The surface in question belongs to the serine/threonine-protein kinase RsbW from Micrococcaceae, and it is mostly helical. Acidic side chains gather along one stretch, a largely nonpolar patch lies nearby, and a loop borders the site. The binder that covered it was a nanobody of 113 residues.

Target sequence: MTDPVVTRSRRGPATSQTVEALQDDLEALWDDACHVAERERMAFTLAVVEAASNVVDHAVPSSPAGVHLSVELTISPDRLTAEIYEINAEPARIDLEESRRMDTLADSGRGLALMRTLLDTVVYERRDGTNVWVLSRTRAPHR

Starting nanobody: DVQLQASGGGSVQAGGSLRLSCVASQNIVSKFVMGWYRQVPGSQRERVALIYEDKTFYAGSVEGRFTISRDNAKNSIYLQMNNLKPEDSAVYYCRAFYYRIYWGQGTQVTVSS

Structure prediction before any mutation:
């Protein structure tokens, strides 16, 4: 059996309940992606949950509807990828500049240092009017 | 289900030391991402120190003064806090992570001038 691409998505208001549901989604994801090594599953889960929690804790609403969280998870043969969207959040032009200065963000956001140790990519950017965290990790070769 | 019990908080004068302890209900400390967080009322919870496998991570504001450690036989982690400052005053929380986040109850640390 080839190692299939597995995807998951989660949408909801930026609340702790949505993050808890995301943790359930990740547990189910690993049931479907049994070829992913335990260390890789743990590292990816930690990074995704920490980033989603940062949205809950830090995103500034741009409308009365409040901030919404949309998460897209992809497990492929060579890579684990997460995109985490901050919907209805203020443009973070200053935050985008700060994210490119990783040493400054690492000092102020201590989970970012651990995430950078565990992931190949930790990026915060703006796409089509929405703030996006892009997280990825290259997989160890399947043996 | 994992339960965490933190202790060791208290009042101390600036320059003093305290040691926080966190005991897990299960033998998890060797496998989980373990850490200490702190929170001042009205502010967001702040990461202080993390330990995972053979690696430790510290907030810049506490590096060189605080040391996280673990004792797998006692299923515990510790935070040794030296040269305490008034800005270290907060409620300190123990956290464990494997596939889910588990929080302990907070322990108050108060540092007076």
């Amino acid at each position: 059996m080839t190692d299939p691409v597995v995807t998951r998505s989660r949408r909801g208001p930026a609340t702790s309940q949505t993050v808890e549901a995301l943790q359930d989604d990740l547990e189910a994801l690993w049931d479907d992606a049994c070829h992913v090594a335990e260390r890789e599953r743990m590292a990816f889960t930690l990074a995704v949950v920490e980033a989603a929690s940062n949205v809950v804790d830090h995103a500034v609403p741009s409308s009365p509807a409040g901030v919404h969280l949309s998460v897209e998870l992809t497990i492929s043969p060579d890579r684990l990828t997460a995109e985490i969207y901050e919907i209805n959040a203020e443009p973070a032009r200053i935050d985008l500049e700060e994210s490119r200065r990783m040493d400054t963000l690492a000092d102020s956001g201590r989970g970012l240092a651990l995430m950078r140790t565990l992931l190949d990519t930790v990026v915060y950017e703006r796409r089509d009017g929405t703030n996006v965290w892009v997280l990825s990790r290259t997989r160890a070769p399947h043996r | 289900d994992v339960q965490l019990q933190a202790s060791g908080g208290g009042s101390v004068q600036a320059g003093g030391s305290l040691r926080l302890s966190c005991v897990a209900s299960q033998n998890i400390v060797s496998k989980f991402v373990m850490g200490w967080y702190r929170q001042v009322p009205g502010s967001q919870r702040e990461r202080v120190a993390l330990i995972y496998e053979d690696k430790t991570f510290y907030a810049g504001s506490v590096e060189g003064r605080f040391t996280i450690s673990r004792d797998n036989a006692k299923n515990s982690i510790y935070l040794q806090m030296n040269n305490l400052k008034p800005e270290d005053s907060a409620v300190y929380y123990c956290r464990a992570f494997y596939y889910r986040i588990y929080w302990g109850q907070g322990t108050q640390v108060t540092v007076s001038s």

Every structure and every effect on binding described here was calculated, and none was observed in an experiment. Residues are numbered sequentially along each chain, without an antibody numbering scheme. The starting nanobody met the target through its CDR2 and CDR3 loops and the framework residue Arg47. A script chose the swaps, and each variant was built on the running best and compared with it.

## Variant 1: positions 52 and 101

Swapping the binder's tyrosine 52 to histidine and isoleucine 101 to leucine was predicted to be tolerated. In CDR2, Tyr52 had rested against the target's Leu118, which the smaller histidine only grazed. In CDR3, Leu101 kept the backbone hydrogen bond to the target's Gln23 and added contact with Val49. A small loss and a small gain may have cancelled, and the starting design remained the running best.

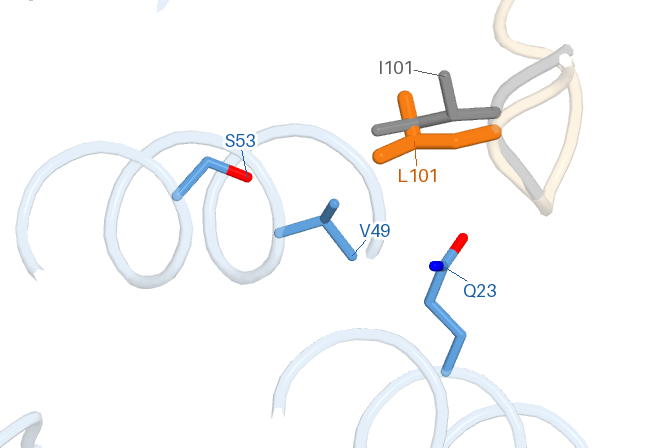
Isoleucine 101 to leucine, with the old side chain in gray, the new one in orange and the target's Gln23, Val49 and Ser53 in blue. Only one of the repeated predictions is pictured each time, with dashes for its possible hydrogen bonds; the text goes by what most predictions agree on, which may be fewer bonds.

## Variant 2: positions 57 and 100

With phenylalanine 57 and arginine 100 both changed to methionine, the modelled interface deteriorated sharply. Phe57 in CDR2 had lain against the target's Leu114 and Thr117, while Arg100 in CDR3 had formed salt bridges with Asp24 and Glu27. The variant could not be placed reliably on the target and was dropped. Methionine offers neither a flat ring nor a charge, and either loss could have been responsible.

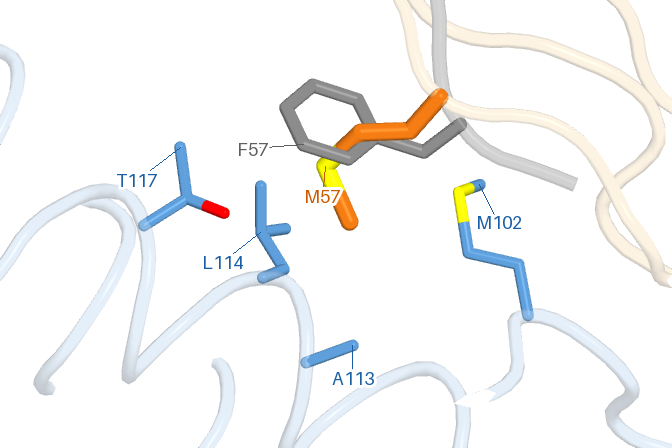
Phenylalanine 57 to methionine, beside the target's Met102, Ala113, Leu114 and Thr117.

## Variant 3: positions 53 and 100

Glutamate 53 to tyrosine, together with arginine 100 to lysine, left predicted binding about where it was. The binder's Tyr53, in CDR2, leaned on the target's Arg39 where glutamate had formed a salt bridge. Lys100 still paired with Glu27, though no longer with Asp24. Keeping a positive charge by these acids may have been enough. Neither swap was carried forward.

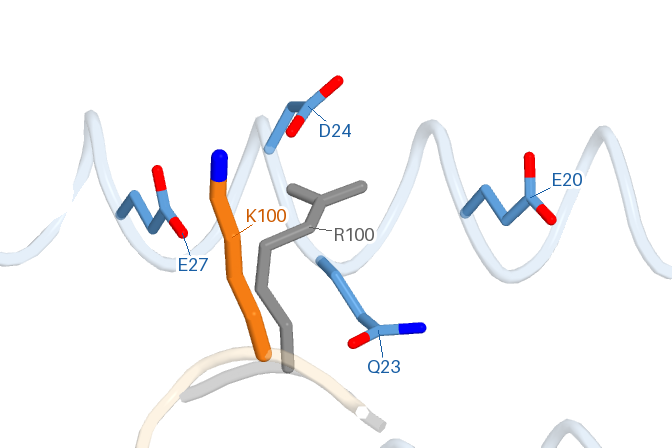
Arginine 100 to lysine, facing the target's Glu20, Gln23, Asp24 and Glu27.

## Variant 4: positions 97 and 98

Changing phenylalanine 97 to leucine and tyrosine 98 to glutamate gave a far poorer predicted binder, which was discarded. In CDR3, Phe97 had covered the target's Thr45, Leu46 and Val49, and Tyr98 had hydrogen-bonded to Glu38 while lying against Met42. No dependable bound arrangement emerged afterward. Leucine may have covered too little, or the new glutamate may have been repelled by Glu38.

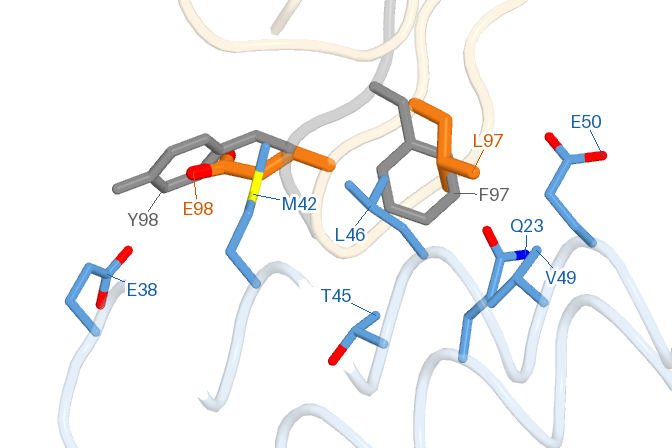
Phenylalanine 97 to leucine and tyrosine 98 to glutamate, near the target's Glu38, Met42, Thr45, Leu46 and Val49.

## Variant 5: position 99

Tyrosine 99 to lysine made little difference to the modelled interaction. The CDR3 tyrosine had sat against the target's Trp30 and Arg41, whereas lysine only brushed Glu27, Glu38, Met42 and Thr45. The ring's contacts therefore seemed dispensable. The running best kept its tyrosine.

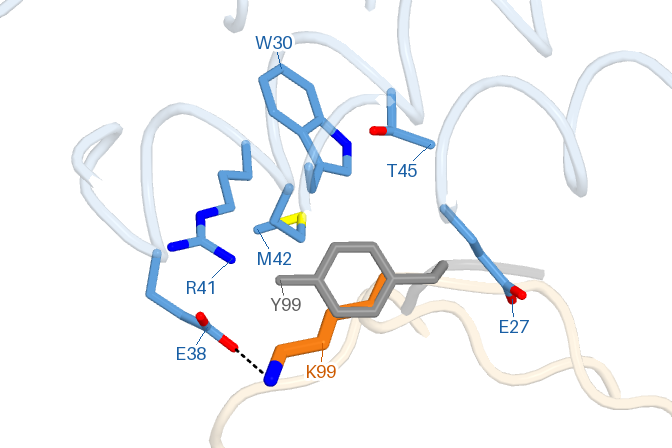
Tyrosine 99 to lysine, among the target's Glu27, Trp30, Glu38, Arg41, Met42 and Thr45.

## Variant 6: position 53

The swap of glutamate 53 to aspartate was predicted to be neutral. Although shorter by one carbon, the binder's new acid still formed the salt bridge with the target's Arg39, which probably explains why so little changed. It was not adopted.

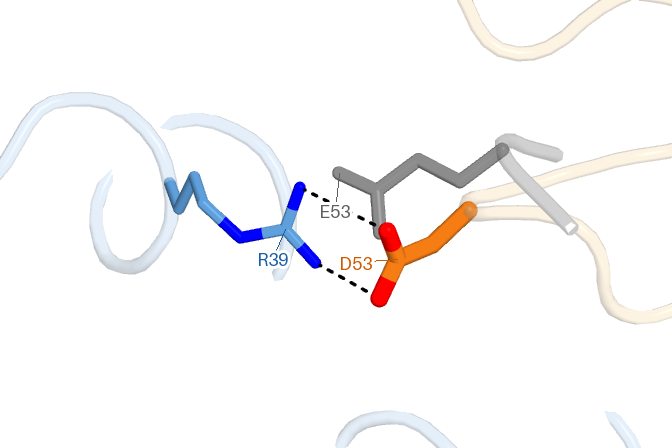
Glutamate 53 to aspartate, opposite the target's Arg39.

## Variant 7: position 100

Arginine 100 to phenylalanine was predicted to be damaging. The binder gave up the side chain that had paired with the target's Asp24 and Glu27, and its placement became uncertain. A nonpolar ring can neither balance those charges nor donate hydrogen bonds to them, a likely reason for the decline. Arginine stayed.

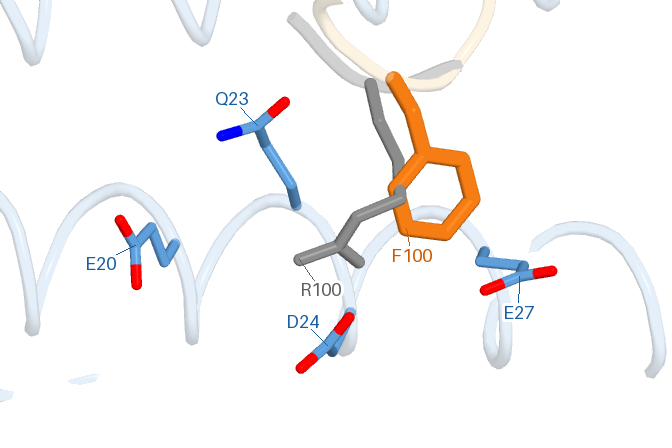
Arginine 100 to phenylalanine, with the target's Glu20, Gln23, Asp24 and Glu27.

## Variant 8: position 99

When tyrosine 99 went to asparagine, the modelled interface held roughly steady. The small amide left the target's Trp30 and Arg41 and made only glancing contact with Glu27 and Thr45. As with lysine, the binder appeared able to manage without a ring here, and the running best did not change.

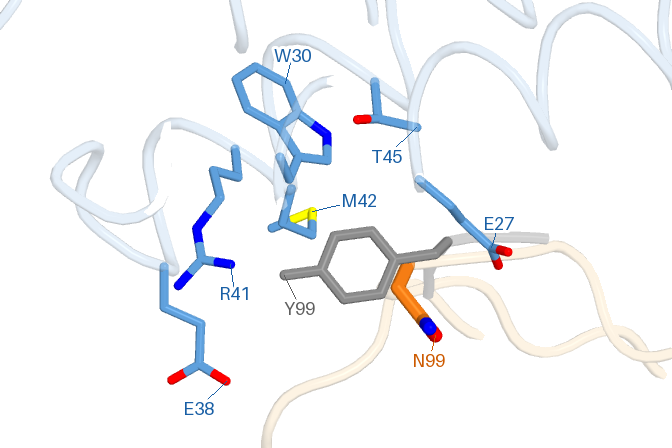
Tyrosine 99 to asparagine, near the target's Glu27, Trp30, Arg41 and Thr45.

## Variant 9: positions 98 and 99

The variant combining tyrosine 98 to aspartate with tyrosine 99 to asparagine was predicted to bind more weakly. It had no trustworthy position on the target and was set aside. Because Asn99 alone had been tolerated, suspicion fell on Asp98, which put an acid where tyrosine had hydrogen-bonded to the target's Glu38. Losing both neighboring rings at once may also have mattered.

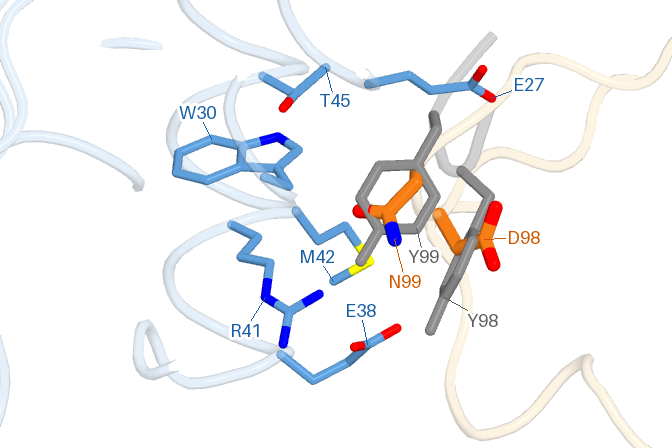
Tyrosine 98 to aspartate and tyrosine 99 to asparagine, by the target's Trp30, Glu38, Arg41 and Met42.

## Variant 10: position 100

With arginine 100 changed to tyrosine, the modelled interaction got weaker. Tyrosine hydrogen-bonded to the target's Asp24 and Glu27 and still lay against Glu27, but the salt bridges were gone. The binder's Ile101 also lost its backbone hydrogen bond to Gln23. Neutral hydrogen bonds seemed an inadequate substitute for positive charge, and the swap was rejected.

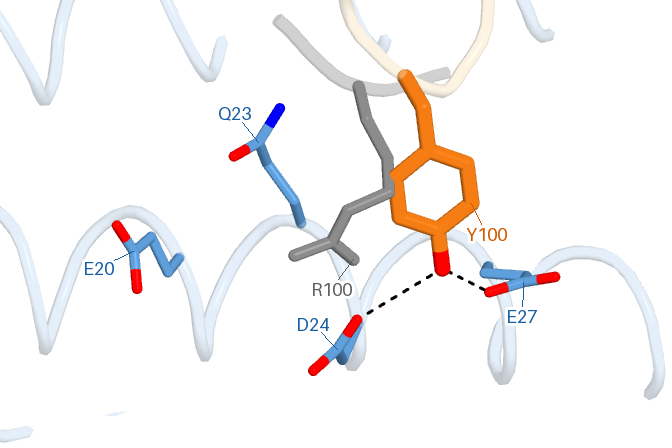
Arginine 100 to tyrosine, alongside the target's Glu20, Gln23, Asp24 and Glu27.

## Variant 11: position 98

Tyrosine 98 to arginine was predicted to be tolerated, without enough benefit to be kept. Arginine formed a salt bridge with the target's Glu38 in place of the hydrogen bond, but gave up the contact with Met42, and the binder's Tyr99 came away from Trp30. Charge pairing may have offset the lost packing. Alongside the earlier acidic swaps, this suggested that position 98 should complement Glu38.

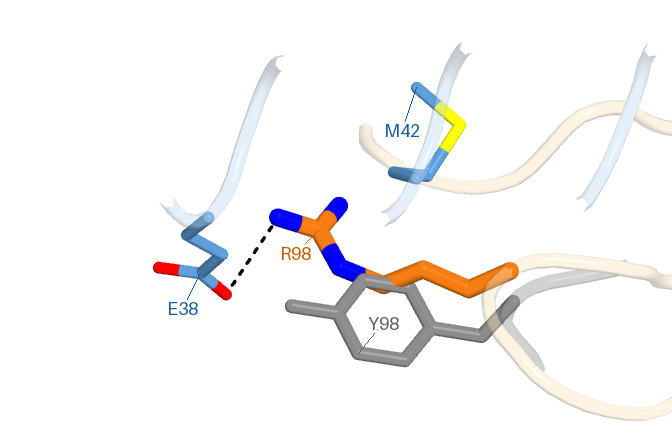
Tyrosine 98 to arginine, next to the target's Glu38 and Met42.

## Variant 12: position 99

Swapping tyrosine 99 to phenylalanine improved the modelled interface, and this variant became the running best. The ring kept its contacts with the target's Trp30 and Arg41 and added Glu38 and Met42. Elsewhere, the binder's Leu50 gained contact with Leu105. Without its hydroxyl, the ring may have settled more snugly among the nonpolar parts of those side chains. A position that had tolerated losing its ring could thus still benefit from a better-fitting one.

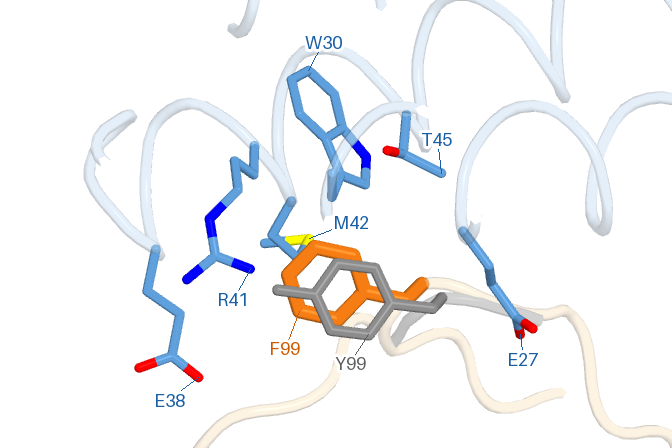
Tyrosine 99 to phenylalanine, surrounded by the target's Trp30, Glu38, Arg41 and Met42.

## Variant 13: positions 32 and 58

Phenylalanine 32 to leucine, paired with tyrosine 58 to methionine, yielded a better predicted binder, and both swaps were carried forward. Position 32, in CDR1, had no persistent target contact before or after. In CDR2, Tyr58 had made backbone-to-backbone hydrogen bonds with the target's Leu105 and Ala106, and Met58 retained the link to Leu105. The binder's Tyr52 gained Thr117 but lost Met42, while Leu50 lost Leu105. These contacts did not explain the gain, and neither swap could be credited alone.

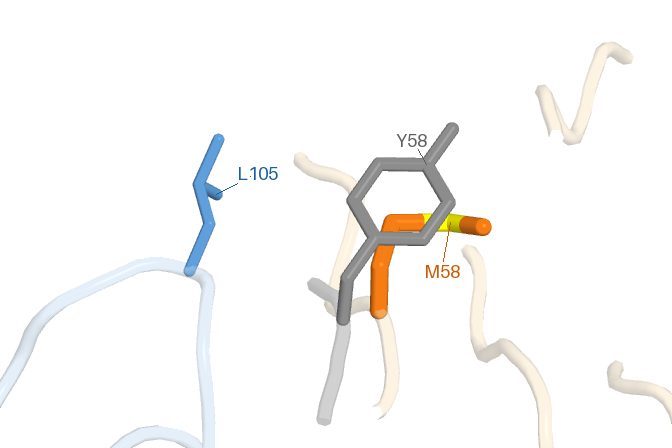
Tyrosine 58 to methionine, beside the target's Leu105.

## Variant 14: position 56

After threonine 56 was changed to isoleucine, the nanobody was predicted to bind more tightly, making this the new running best. Both the old and new CDR2 side chains only skimmed the target's Leu105, so direct contact offered no explanation. The more hydrophobic isoleucine may have steadied the binder's loop, though that is conjecture.

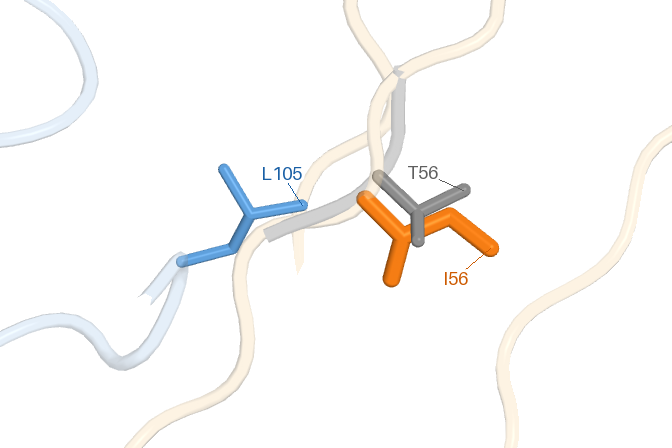
Threonine 56 to isoleucine, near the target's Leu105.

## Variant 15: position 58

Returning methionine 58 to tyrosine had no clear effect on predicted binding. In the running best, the backbone of Met58 now hydrogen-bonded to that of the target's Asp107, and with tyrosine the partner was Leu105 again. A main-chain contact may be fairly indifferent to the side chain. Methionine was retained, although it seemed unnecessary in this background.

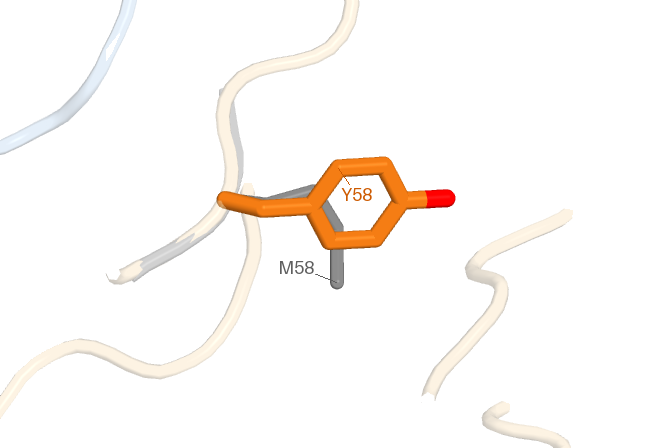
Methionine 58 to tyrosine, with no target residue close enough to be drawn.

## Variant 16: positions 53 and 57

Glutamate 53 to isoleucine and phenylalanine 57 to histidine were together predicted to be severely damaging, and neither was kept. Ile53 lost the salt bridge to the target's Arg39 and found no lasting partner. His57 still met Leu105, Ala113 and Leu114, but both it and the binder's Tyr52 lost Thr117. A salt bridge regained between the binder's Arg95 and the target's Glu50 did not compensate. A polar ring may suit this nonpolar patch poorly, but the loss at Arg39 could also have contributed.

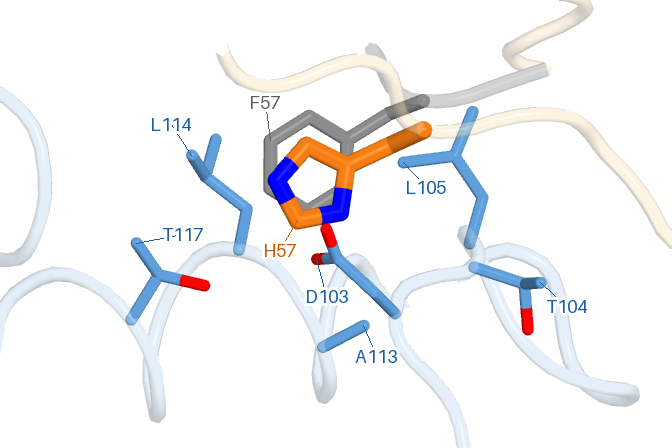
Phenylalanine 57 to histidine, against the target's Leu105, Ala113, Leu114 and Thr117.

## Variant 17: positions 33 and 97

The modelled interaction became much weaker with valine 33 to phenylalanine and phenylalanine 97 to lysine. Val33, in CDR1, had touched the target's Leu46, and Phe97 had covered Met42, Thr45 and Leu46. No convincing complex was obtained, so the running best stood. Extra bulk at 33 could have crowded the site, and lysine would have brought a charge onto a mostly nonpolar surface, but the two effects could not be separated.

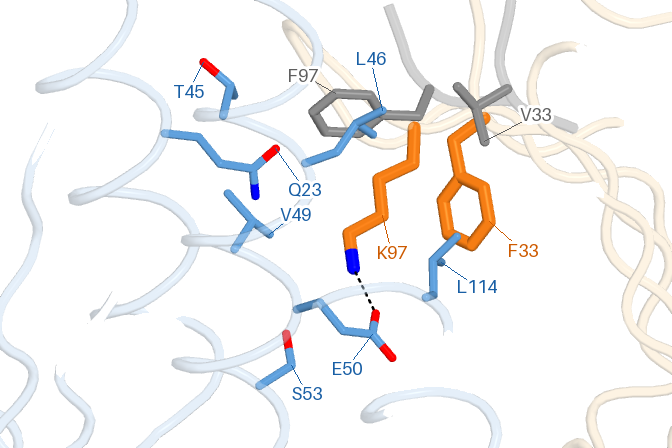
Valine 33 to phenylalanine and phenylalanine 97 to lysine, near the target's Thr45, Leu46, Val49 and Leu114.

## The design and its target

The best design overall was variant 14, a far better predicted binder than the start, with a confidently modelled interface. It carried phenylalanine 32 to leucine, threonine 56 to isoleucine, tyrosine 58 to methionine and tyrosine 99 to phenylalanine.

Final nanobody: DVQLQASGGGSVQAGGSLRLSCVASQNIVSKLVMGWYRQVPGSQRERVALIYEDKIFMAGSVEGRFTISRDNAKNSIYLQMNNLKPEDSAVYYCRAFYFRIYWGQGTQVTVSS

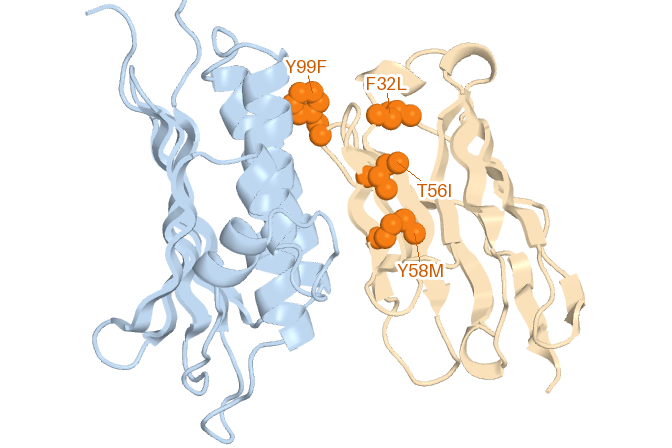
The whole final complex, with the target in pale blue, the binder in pale orange and the side chains that differ from the start as orange spheres.

The predictions favored a positive charge at binder position 100, where arginine finally paired with the target's Glu20, Asp24 and Glu27, and lysine also seemed to serve. Position 98 suited tyrosine or arginine as a partner for Glu38. At 99, phenylalanine did best against Trp30, Glu38, Arg41 and Met42, although polar residues were tolerated.

The nonpolar surface appeared to want the binder's Phe97 over Met42, Thr45 and Leu46, and Phe57 over Leu105, Ala113, Leu114 and Thr117. Every variant replacing either ring fared much worse, though each carried a second swap. The binder's Val33, Leu50 and Tyr52 added packing, Arg47 paired with the target's Glu50 and Asp107, and positions 58 and 101 supplied backbone hydrogen bonds. Position 53 accepted either acid, or tyrosine, opposite Arg39. Isoleucine was favored at 56, for reasons the contacts did not reveal.

Above all, the predictions argued against an uncharged residue at 100. With less certainty, they also argued against an acid at 98 and against giving up the phenylalanines at 57 and 97.